# Antibody substitutions against a Desulfobacterales Zn ribbon protein

The target is a putative nucleic acid-binding Zn ribbon protein from Desulfobacterales.

Target sequence: MSRPRYRNEQFSHISDVLSALVGQLRRESHSDLSRIQQIWQSILDPVLAENSRPAALKNDVLLVHVASSTVTQQMRFLTPGVIEQINRVMGEGRIRRIHYKIGTVSSSADS

Starting Fv, with VH and VL each numbered sequentially: VH: EVQLQQSGTVLARPGASVKMSCEASGYTSTEDYSHWLKKRPGQGLEWIGTIFPGDGSTSYNQRFKGKAKLTAVTSTSTAYMELSSLTNEDSAVYYCTRKSAVQTPDNRTVYWGQGTTLTVSS VL: DIQMTQTTSSLSASLGDRVTISCRASQDIDNLLTWYQQKPDGTVKLLIYYASTLKSGVPSRFSGSGSGTDYSLTISNLEQEDVANYFCQQYFKLPLTFGGGTKLEIK

Structure prediction before any mutation:
């Protein structure tokens, strides 16, 4: 019987194999907060997303910084939907509550 | 099914003001954002601004601050845009859109109005 | 502002063809990109969001790809109903900006 395929080129030595594996595992072990920050703009209208930012996660409570009290009120109205979409990505029950606080919404200096 | 009906074609003189409307019919939601867009021939769409009809909050493209004013009347599900100090550069087709403020697989639909043509000529 | 560029303004292809429409951003937009289809009757439909996620109900012959600054929409097995203007939009940063569009025709 013919063999179904040839082995392709492997890494040249064990350190190359270990480096590739570590890189894969590191990508898969991103923090839950970082993952929520990555999807934030995909689950919210850009106007709302630019005026808010997930800032911290403690257990199942997400802290979201918002730019103003007006944004706070809009976000509070939308909170059940936001939690649902976060949990669809992160797993059911991952986030149960969101606290809003006026604070910095940019991750670095403007520009 | 949501439909957006925009007001009719406007002919205006330079320096005038115009107010155009966008009425939503069918299912309506206070969680939707209404965006306004400008389309000139040979150019891509430009974002003018956004209004949250639930509380009237607005966000504008800096290029259109002072040019455009967005308002909404929740009881009639109607958003409005007023353009002031009209010039020939304001001649365009203007679109309104609506979409949910929170995006879900079932709620990714963007509803578009048919457009309002504005012609500014002396 | 983030400029979105579609260098091909019109494209002509045959039924059954595979076509690719390009969209380039002036900076990294982290896959926060939507593709729209505007039919000749003026109706506009969202096809793809987050660069590669197909909206529910859109035929699987549509696909999106790319990352960083370079993005593409691919239509396989081109059909007559695919005659439309296709344009991209970034939603990474305000102001929202759009590509100029690529008009697809069947020869």
């Amino acid at each position: 019987m013919s063999r179904p395929r040839y082995r392709n080129e492997q890494f040249s030595h064990i350190s190359d194999v270990l480096s590739a594996l570590v890189g894969q595992l590191r990508r898969e072990s991103h923090s839950d907060l970082s993952r929520i920050q990555q999807i934030w703009q995909s689950i919210l209208d850009p106007v709302l997303a630019e005026n808010s930012r997930p800032a911290a996660l403690k257990n199942d409570v997400l802290l979201v910084h918002v730019a103003s009290s007006t944004v706070t009120q809009q976000m509070r109205f939308l909170t059940p939907g936001v939690i649902e979409q976060i949990n669809r990505v992160m797993g059911e029950g991952r986030i149960r509550r969101i606290h809003y606080k006026i604070g910095t919404v940019s991750s670095s200096a403007d520009s | 099914e949501v439909q957006l009906q925009q007001s009719g074609t406007v002919l205006a003189r330079p320096g005038a003001s115009v107010k155009m409307s966008c009425e939503a019919s069918g299912y309506t939601s206070t969680e939707d954002y209404s965006h306004w867009l400008k389309k000139r021939p040979g150019q891509g769409l430009e974002w003018i601004g956004t209004i949250f009809p639930g509380d009237g909050s607005t966000s504008y493209n800096q290029r259109f601050k002072g040019k455009a004013k967005l308002t909404a009347v929740t009881s009639t599900s109607t958003a409005y845009m007023e353009l002031s100090s009209l010039t020939n550069e304001d001649s365009a087709v203007y679109y309104c859109t609506r979409k949910s403020a929170v995006q879900t697989p079932d709620n990714r639909t963007v509803y578009w109005g048919q457009g309002t043509t504005l012609t500014v000529s002396s | 502002d983030i400029q979105m560029t579609q260098t091909t303004s019109s494209l002509s292809a045959s039924l059954g063809d595979r076509v690719t429409i390009s969209c380039r951003a002036s900076q990294d937009i982290d896959n926060l990109l939507t593709w729209y289809q505007q039919k000749p009757d003026g109706t506009v439909k969202l096809l793809i969001y987050y660069a590669s996620t197909l909206k529910s109900g859109v035929p699987s012959r549509f696909s999106g790809s790319g990352s960083g600054t370079d993005y593409s929409l691919t239509i396989s097995n081109l059909e007559q109903e695919d005659v439309a203007n296709y344009f991209c939009q970034q939603y990474f940063k305000l102001p929202l900006t759009f590509g100029g569009g690529t008009k697809l025709e069947i020869k």

All structures and binding outcomes here are computed predictions, not measurements.

## The VH loops and the VL edge

The first step makes VH E31K and Y33N in CDR-H1, and the pair scores below the starting design. VH E31 originally rests against target F77 and L78, while VH Y33 covers target D45, V47 and L48 and hydrogen-bonds to Q74. The variant cannot be placed reliably. Losing the ring is a plausible cause, though the two effects are not separated.

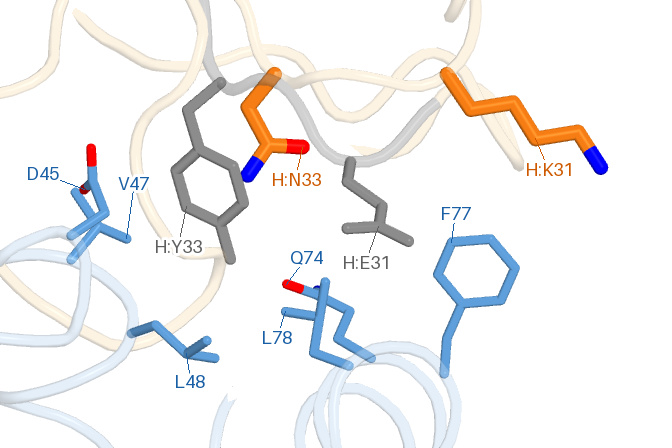
VH Y33N and E31K overlaid on the earlier pose, with old side chains gray, new ones orange and target D45, V47, L48, Q74, F77 and L78 blue. The close-ups each come from a single predicted structure, whose polar contacts are dashed; the text counts only contacts that most of the models share.

VH Y33H with Q103D is also predicted to bind more weakly than the start, and its pose is uncertain. Histidine offers a smaller, more polar ring to target V47 and L48. In CDR-H3, VH Q103 lies against target I43 and pairs with its backbone, so aspartate would bring charge beside a hydrophobic residue. Either change could be costly.

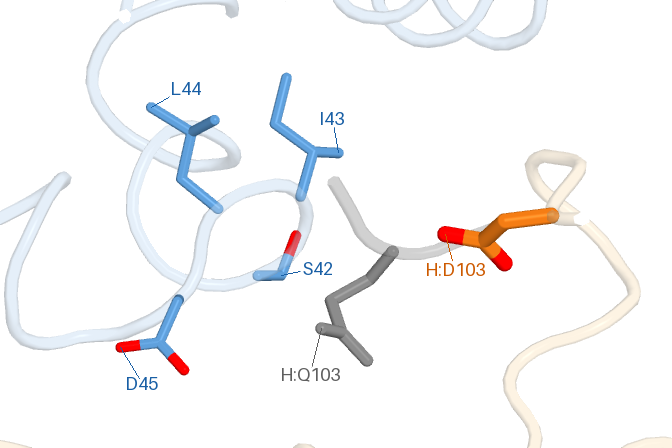
VH Q103D overlaid on the earlier pose, beside target S42, I43, L44 and D45.

Combining VH Y33F, VH D106E and VL F92K gives tighter predicted binding and becomes the working design. VH F33 keeps the contacts with target D45, V47 and L48 but loses the bond to Q74, suggesting that the hydroxyl is dispensable. Where VH D106 had no steady partner, the longer glutamate forms a salt bridge with target R88. In CDR-L3, VL F92 only grazed target Q41, whereas the lysine makes a backbone hydrogen bond there. VL L94 also gains contact with target P46. No one substitution can take the credit.

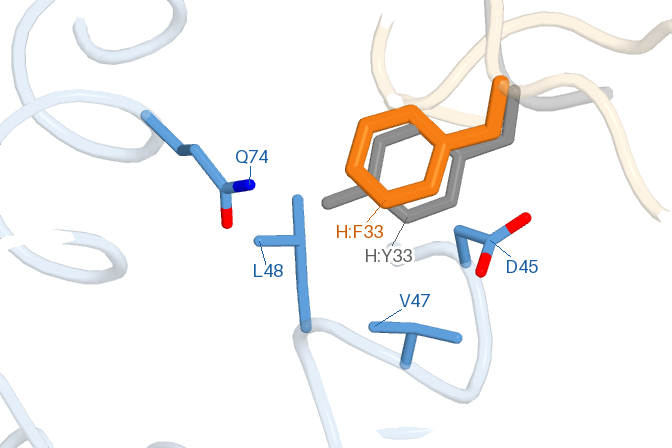
VH Y33F beside target D45, V47, L48 and Q74.

The next step, VH E31P and V102P with VL L32W, scores far below the working design. The original residues meet three patches: VH E31 at target F77 and L78, VH V102 at target L78 and V82, and VL L32, in CDR-L1, at target Q41. No dependable pose emerges. The prolines may distort their loops, or the tryptophan may be too bulky.

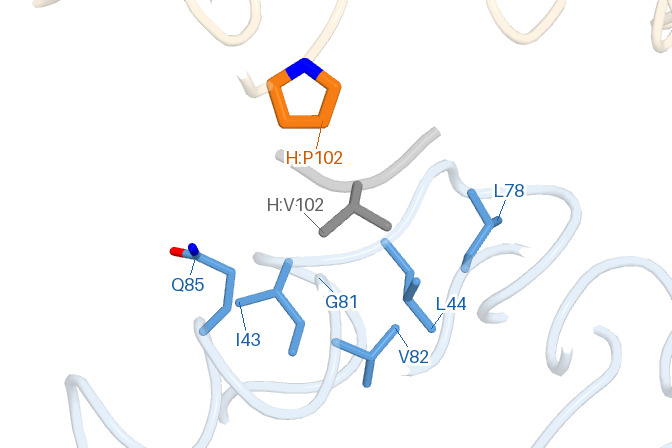
VH V102P overlaid on the earlier pose, near target L78, G81 and V82.

## CDR-H2, CDR-H3 and CDR-L3

VH S57N alone is predicted to be very harmful. This CDR-H2 serine hydrogen-bonds to target Q74, and with asparagine the complex cannot be modelled confidently. An amide can also form hydrogen bonds, so the site probably depends on serine's small size or geometry.

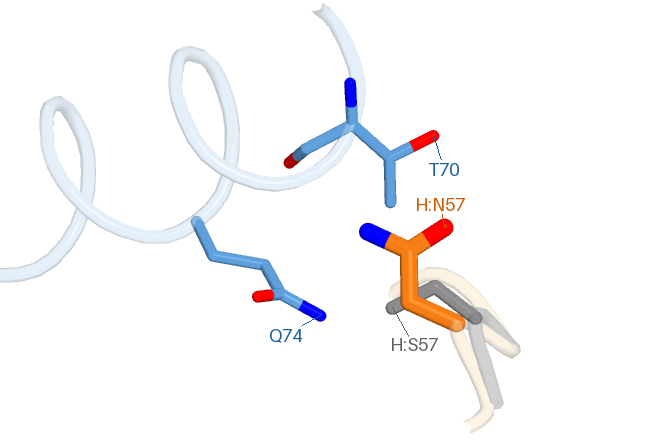
VH S57N overlaid on the earlier pose, near target T70 and Q74.

Reverting VH E106D while adding VL K93N gives much weaker predicted binding. VH E106 pairs with target R88, VL K93 only brushes target E50, and the variant has no reliable placement. Aspartate may be too short for the salt bridge, but these contacts do not explain so large a drop.

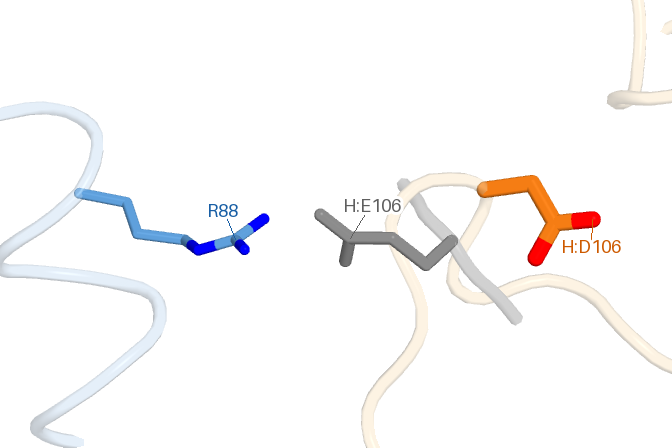
VH E106D overlaid on the earlier pose, near target R88.

Three CDR-L3 substitutions, VL Y91W, K93L and L94I, together score far below the working design. VL Y91 sits against target P46, VL K93 skims target E50, and VL L94 spans target P46, V47 and E50. The new pose is uncertain. A larger ring or a beta-branched side chain may fit poorly against this helix.

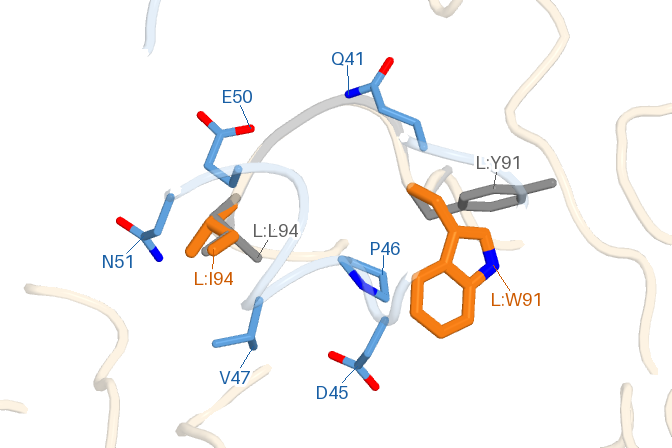
VL L94I and Y91W overlaid on the earlier pose, around target P46, V47 and E50.

In CDR-H2, VH T50I with F52L is predicted to be very harmful. VH T50 contacts target V47, and the VH F52 ring lies against target Q74 and F77. With no trustworthy pose for the variant, crowding by isoleucine and loss of aromatic packing both remain possible causes.

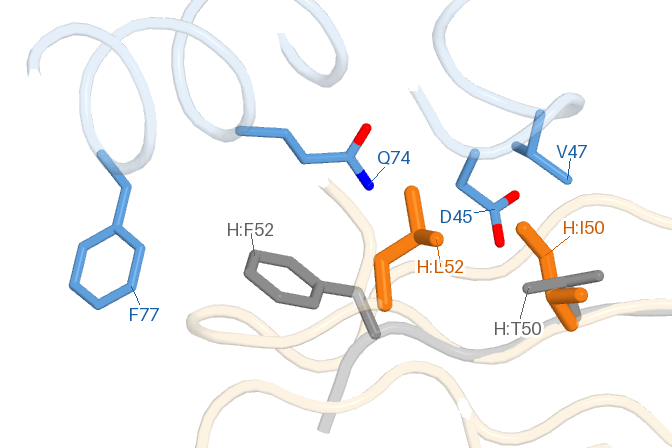
VH F52L and T50I overlaid on the earlier pose, with target D45, V47, Q74 and F77.

A variant with VH V102I, VL K93N and VL L94G is predicted to bind more weakly. VH I102 adds target G81 and Q85 to valine's contacts with L78 and V82, and VL N93 stays marginal, near target Q41 and E50. VL G94 makes a backbone hydrogen bond to target E50 but gives up leucine's packing against P46, V47 and E50. VH W47 gains contact with target V47, while VL K92 loses its bond to target Q41. The missing leucine may outweigh the gains.

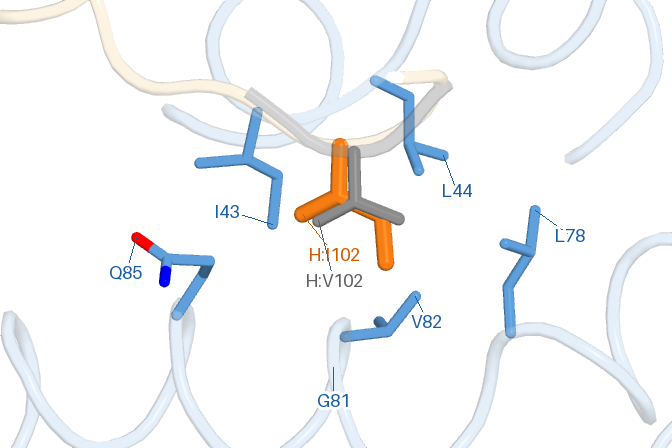
VH V102I among target L78, G81, V82 and Q85.

VH E106G by itself is predicted to be harmless, but brings no gain and is not kept. Glycine loses the salt bridge to target R88 and makes no steady contact. The bridge therefore seems optional, and its loss alone is unlikely to explain the earlier drop with aspartate.

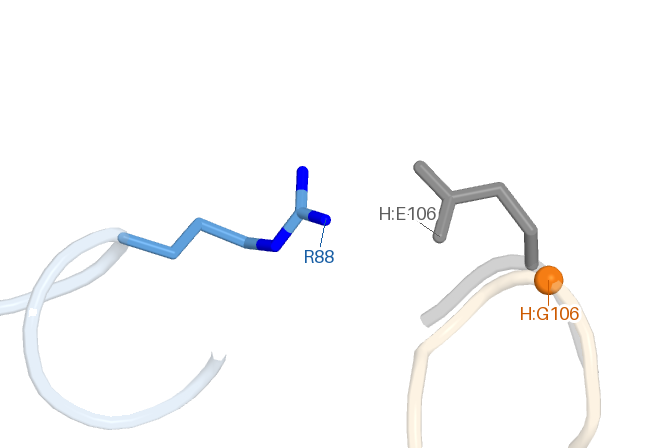
VH E106G beside target R88.

VL K93R scores level with the working design, so lysine stays. Both positive side chains make only glancing contact with target E50, which suggests a peripheral position.

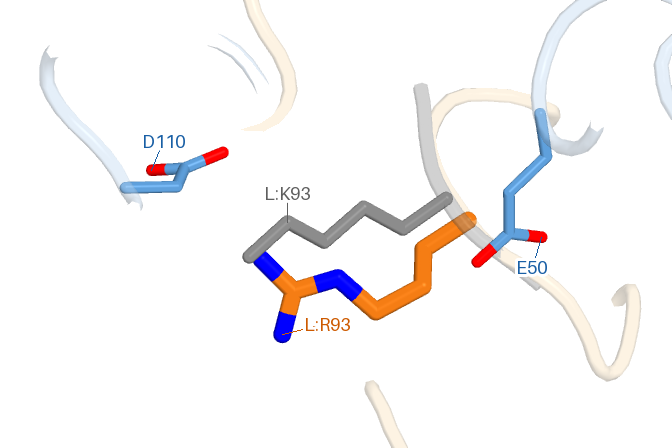
VL K93R near target E50 and D110.

## The CDR-H3 tip and surrounding loops

VH T104P is predicted to be helpful and joins the working design. Proline contacts target Q85 just as threonine does, and the differences appear nearby. VH K99 now meets target D45, and VH P105 takes over the packing against target I43 from VH Q103. Because proline restricts the backbone, it may hold CDR-H3 in a favorable shape.

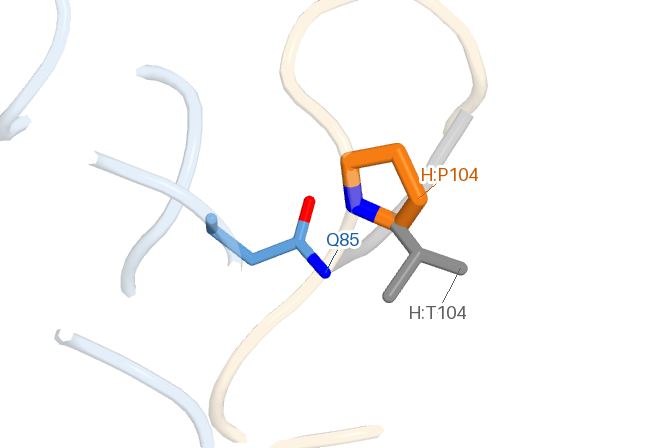
VH T104P beside target Q85.

Pairing VH T30L with T50I gives far weaker predicted binding. VH T30, in CDR-H1, scarcely reaches target F77, VH T50 rests on target V47, and the variant cannot be placed with confidence. Both steps containing VH T50I fare badly, hinting at little room there, although it is never tested alone.

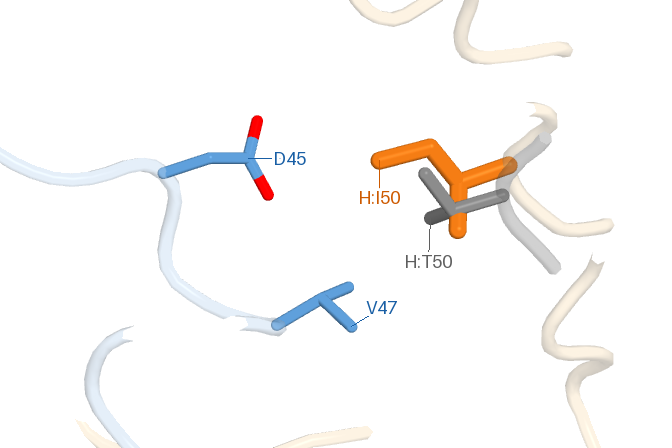
VH T50I near target D45 and V47.

VH P105I with VL K92I scores above the working design and replaces it. VH P105 touches target I43 and V89, whereas isoleucine reaches target I39 and S42, and VH V102 gains target L44. VL residue 92 is only loosely engaged with target Q41 before and after. The new CDR-H3 packing seems the likelier source of the gain, but it is not isolated.

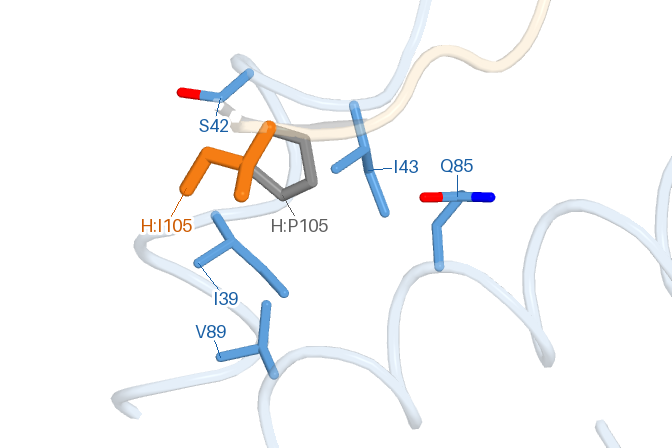
VH P105I among target I39, S42, I43, Q85 and V89.

Adding VH E31K while reverting VL I92K is predicted to tighten binding, and both are carried forward. VH K31 lies against target F77 and L78 as glutamate did, presumably through its aliphatic stem. VL K92 turns a faint contact with target Q41 into a backbone hydrogen bond.

Elsewhere, VH D55 shifts its hydrogen bond from target Q73 to Q74, VH I105 gains a backbone bond to target Q85, and VH R108 bonds to the backbone of target S42. VH V102 loses target L44 and Q85. The benefit belongs to the pair, but tolerance of VH K31 here points to VH Y33N as the likelier problem in the first step.

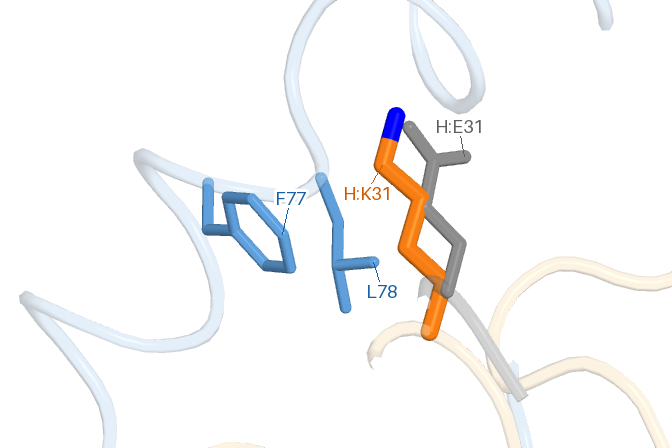
VH E31K beside target F77 and L78.

VH R108Q with VL K93R leaves predicted binding about the same and is not adopted. VH Q108 keeps the hydrogen bond to the backbone of target S42, so a neutral donor appears sufficient, and VL R93 still only skims target E50. Nearby contacts trade places: VH V102 and P104 gain target Q85, VH V102 loses target G81, and VH I105 moves from target I43 to I39 and drops its bond to Q85.

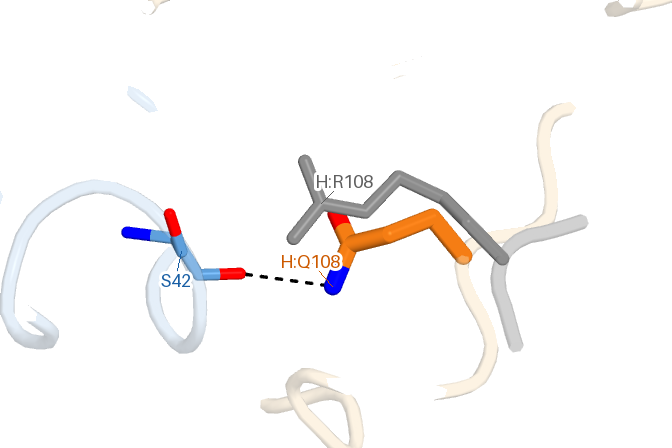
VH R108Q near target S42, with the earlier binder overlaid on the new pose.

## The whole interface

The best design carries VH E31K, Y33F, T104P, P105I and D106E with VL F92K. It is predicted to bind far more tightly than the start, with a confidently modelled interface.

Final sequences: VH: EVQLQQSGTVLARPGASVKMSCEASGYTSTKDFSHWLKKRPGQGLEWIGTIFPGDGSTSYNQRFKGKAKLTAVTSTSTAYMELSSLTNEDSAVYYCTRKSAVQPIENRTVYWGQGTTLTVSS VL: DIQMTQTTSSLSASLGDRVTISCRASQDIDNLLTWYQQKPDGTVKLLIYYASTLKSGVPSRFSGSGSGTDYSLTISNLEQEDVANYFCQQYKKLPLTFGGGTKLEIK

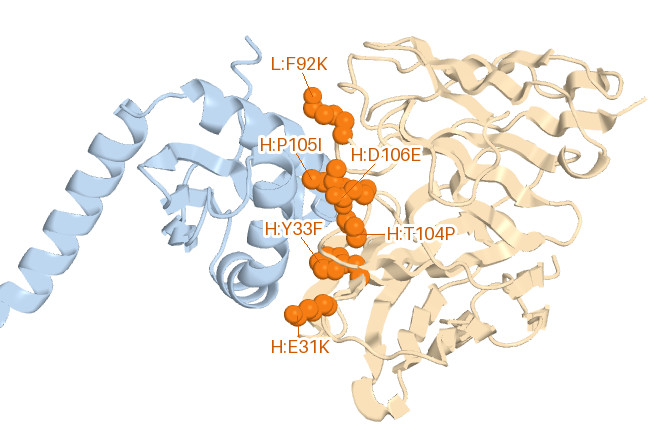
The final complex, with the target pale blue, the binder pale orange and side chains that differ from the start as orange spheres.

The predictions favor hydrophobic cover for target P46, V47 and L48, supplied by a phenyl ring at VH 33 and leucines at VL 94 and 96, with VH H35 bonding to target D45. Around target Q74 and F77, they favor keeping aromatic VH F52 and the small hydroxyl side chain of VH S57, with lysine accepted at VH 31.

In CDR-H3, the favored arrangement pairs the backbones of VH A101 and Q103 with target D45 and I43. It places aliphatic residues at VH 102 and 105 against the target's helices, and proline at VH 104, the only substitution predicted to help on its own. Charge appears optional at VH 106 and 108.

The clearest substitution to avoid is VH S57N. On evidence from combinations only, the predictions also disfavor smaller polar residues at VH 33, isoleucine at VH 50, prolines at VH 31 and 102, and replacing VL Y91 or L94.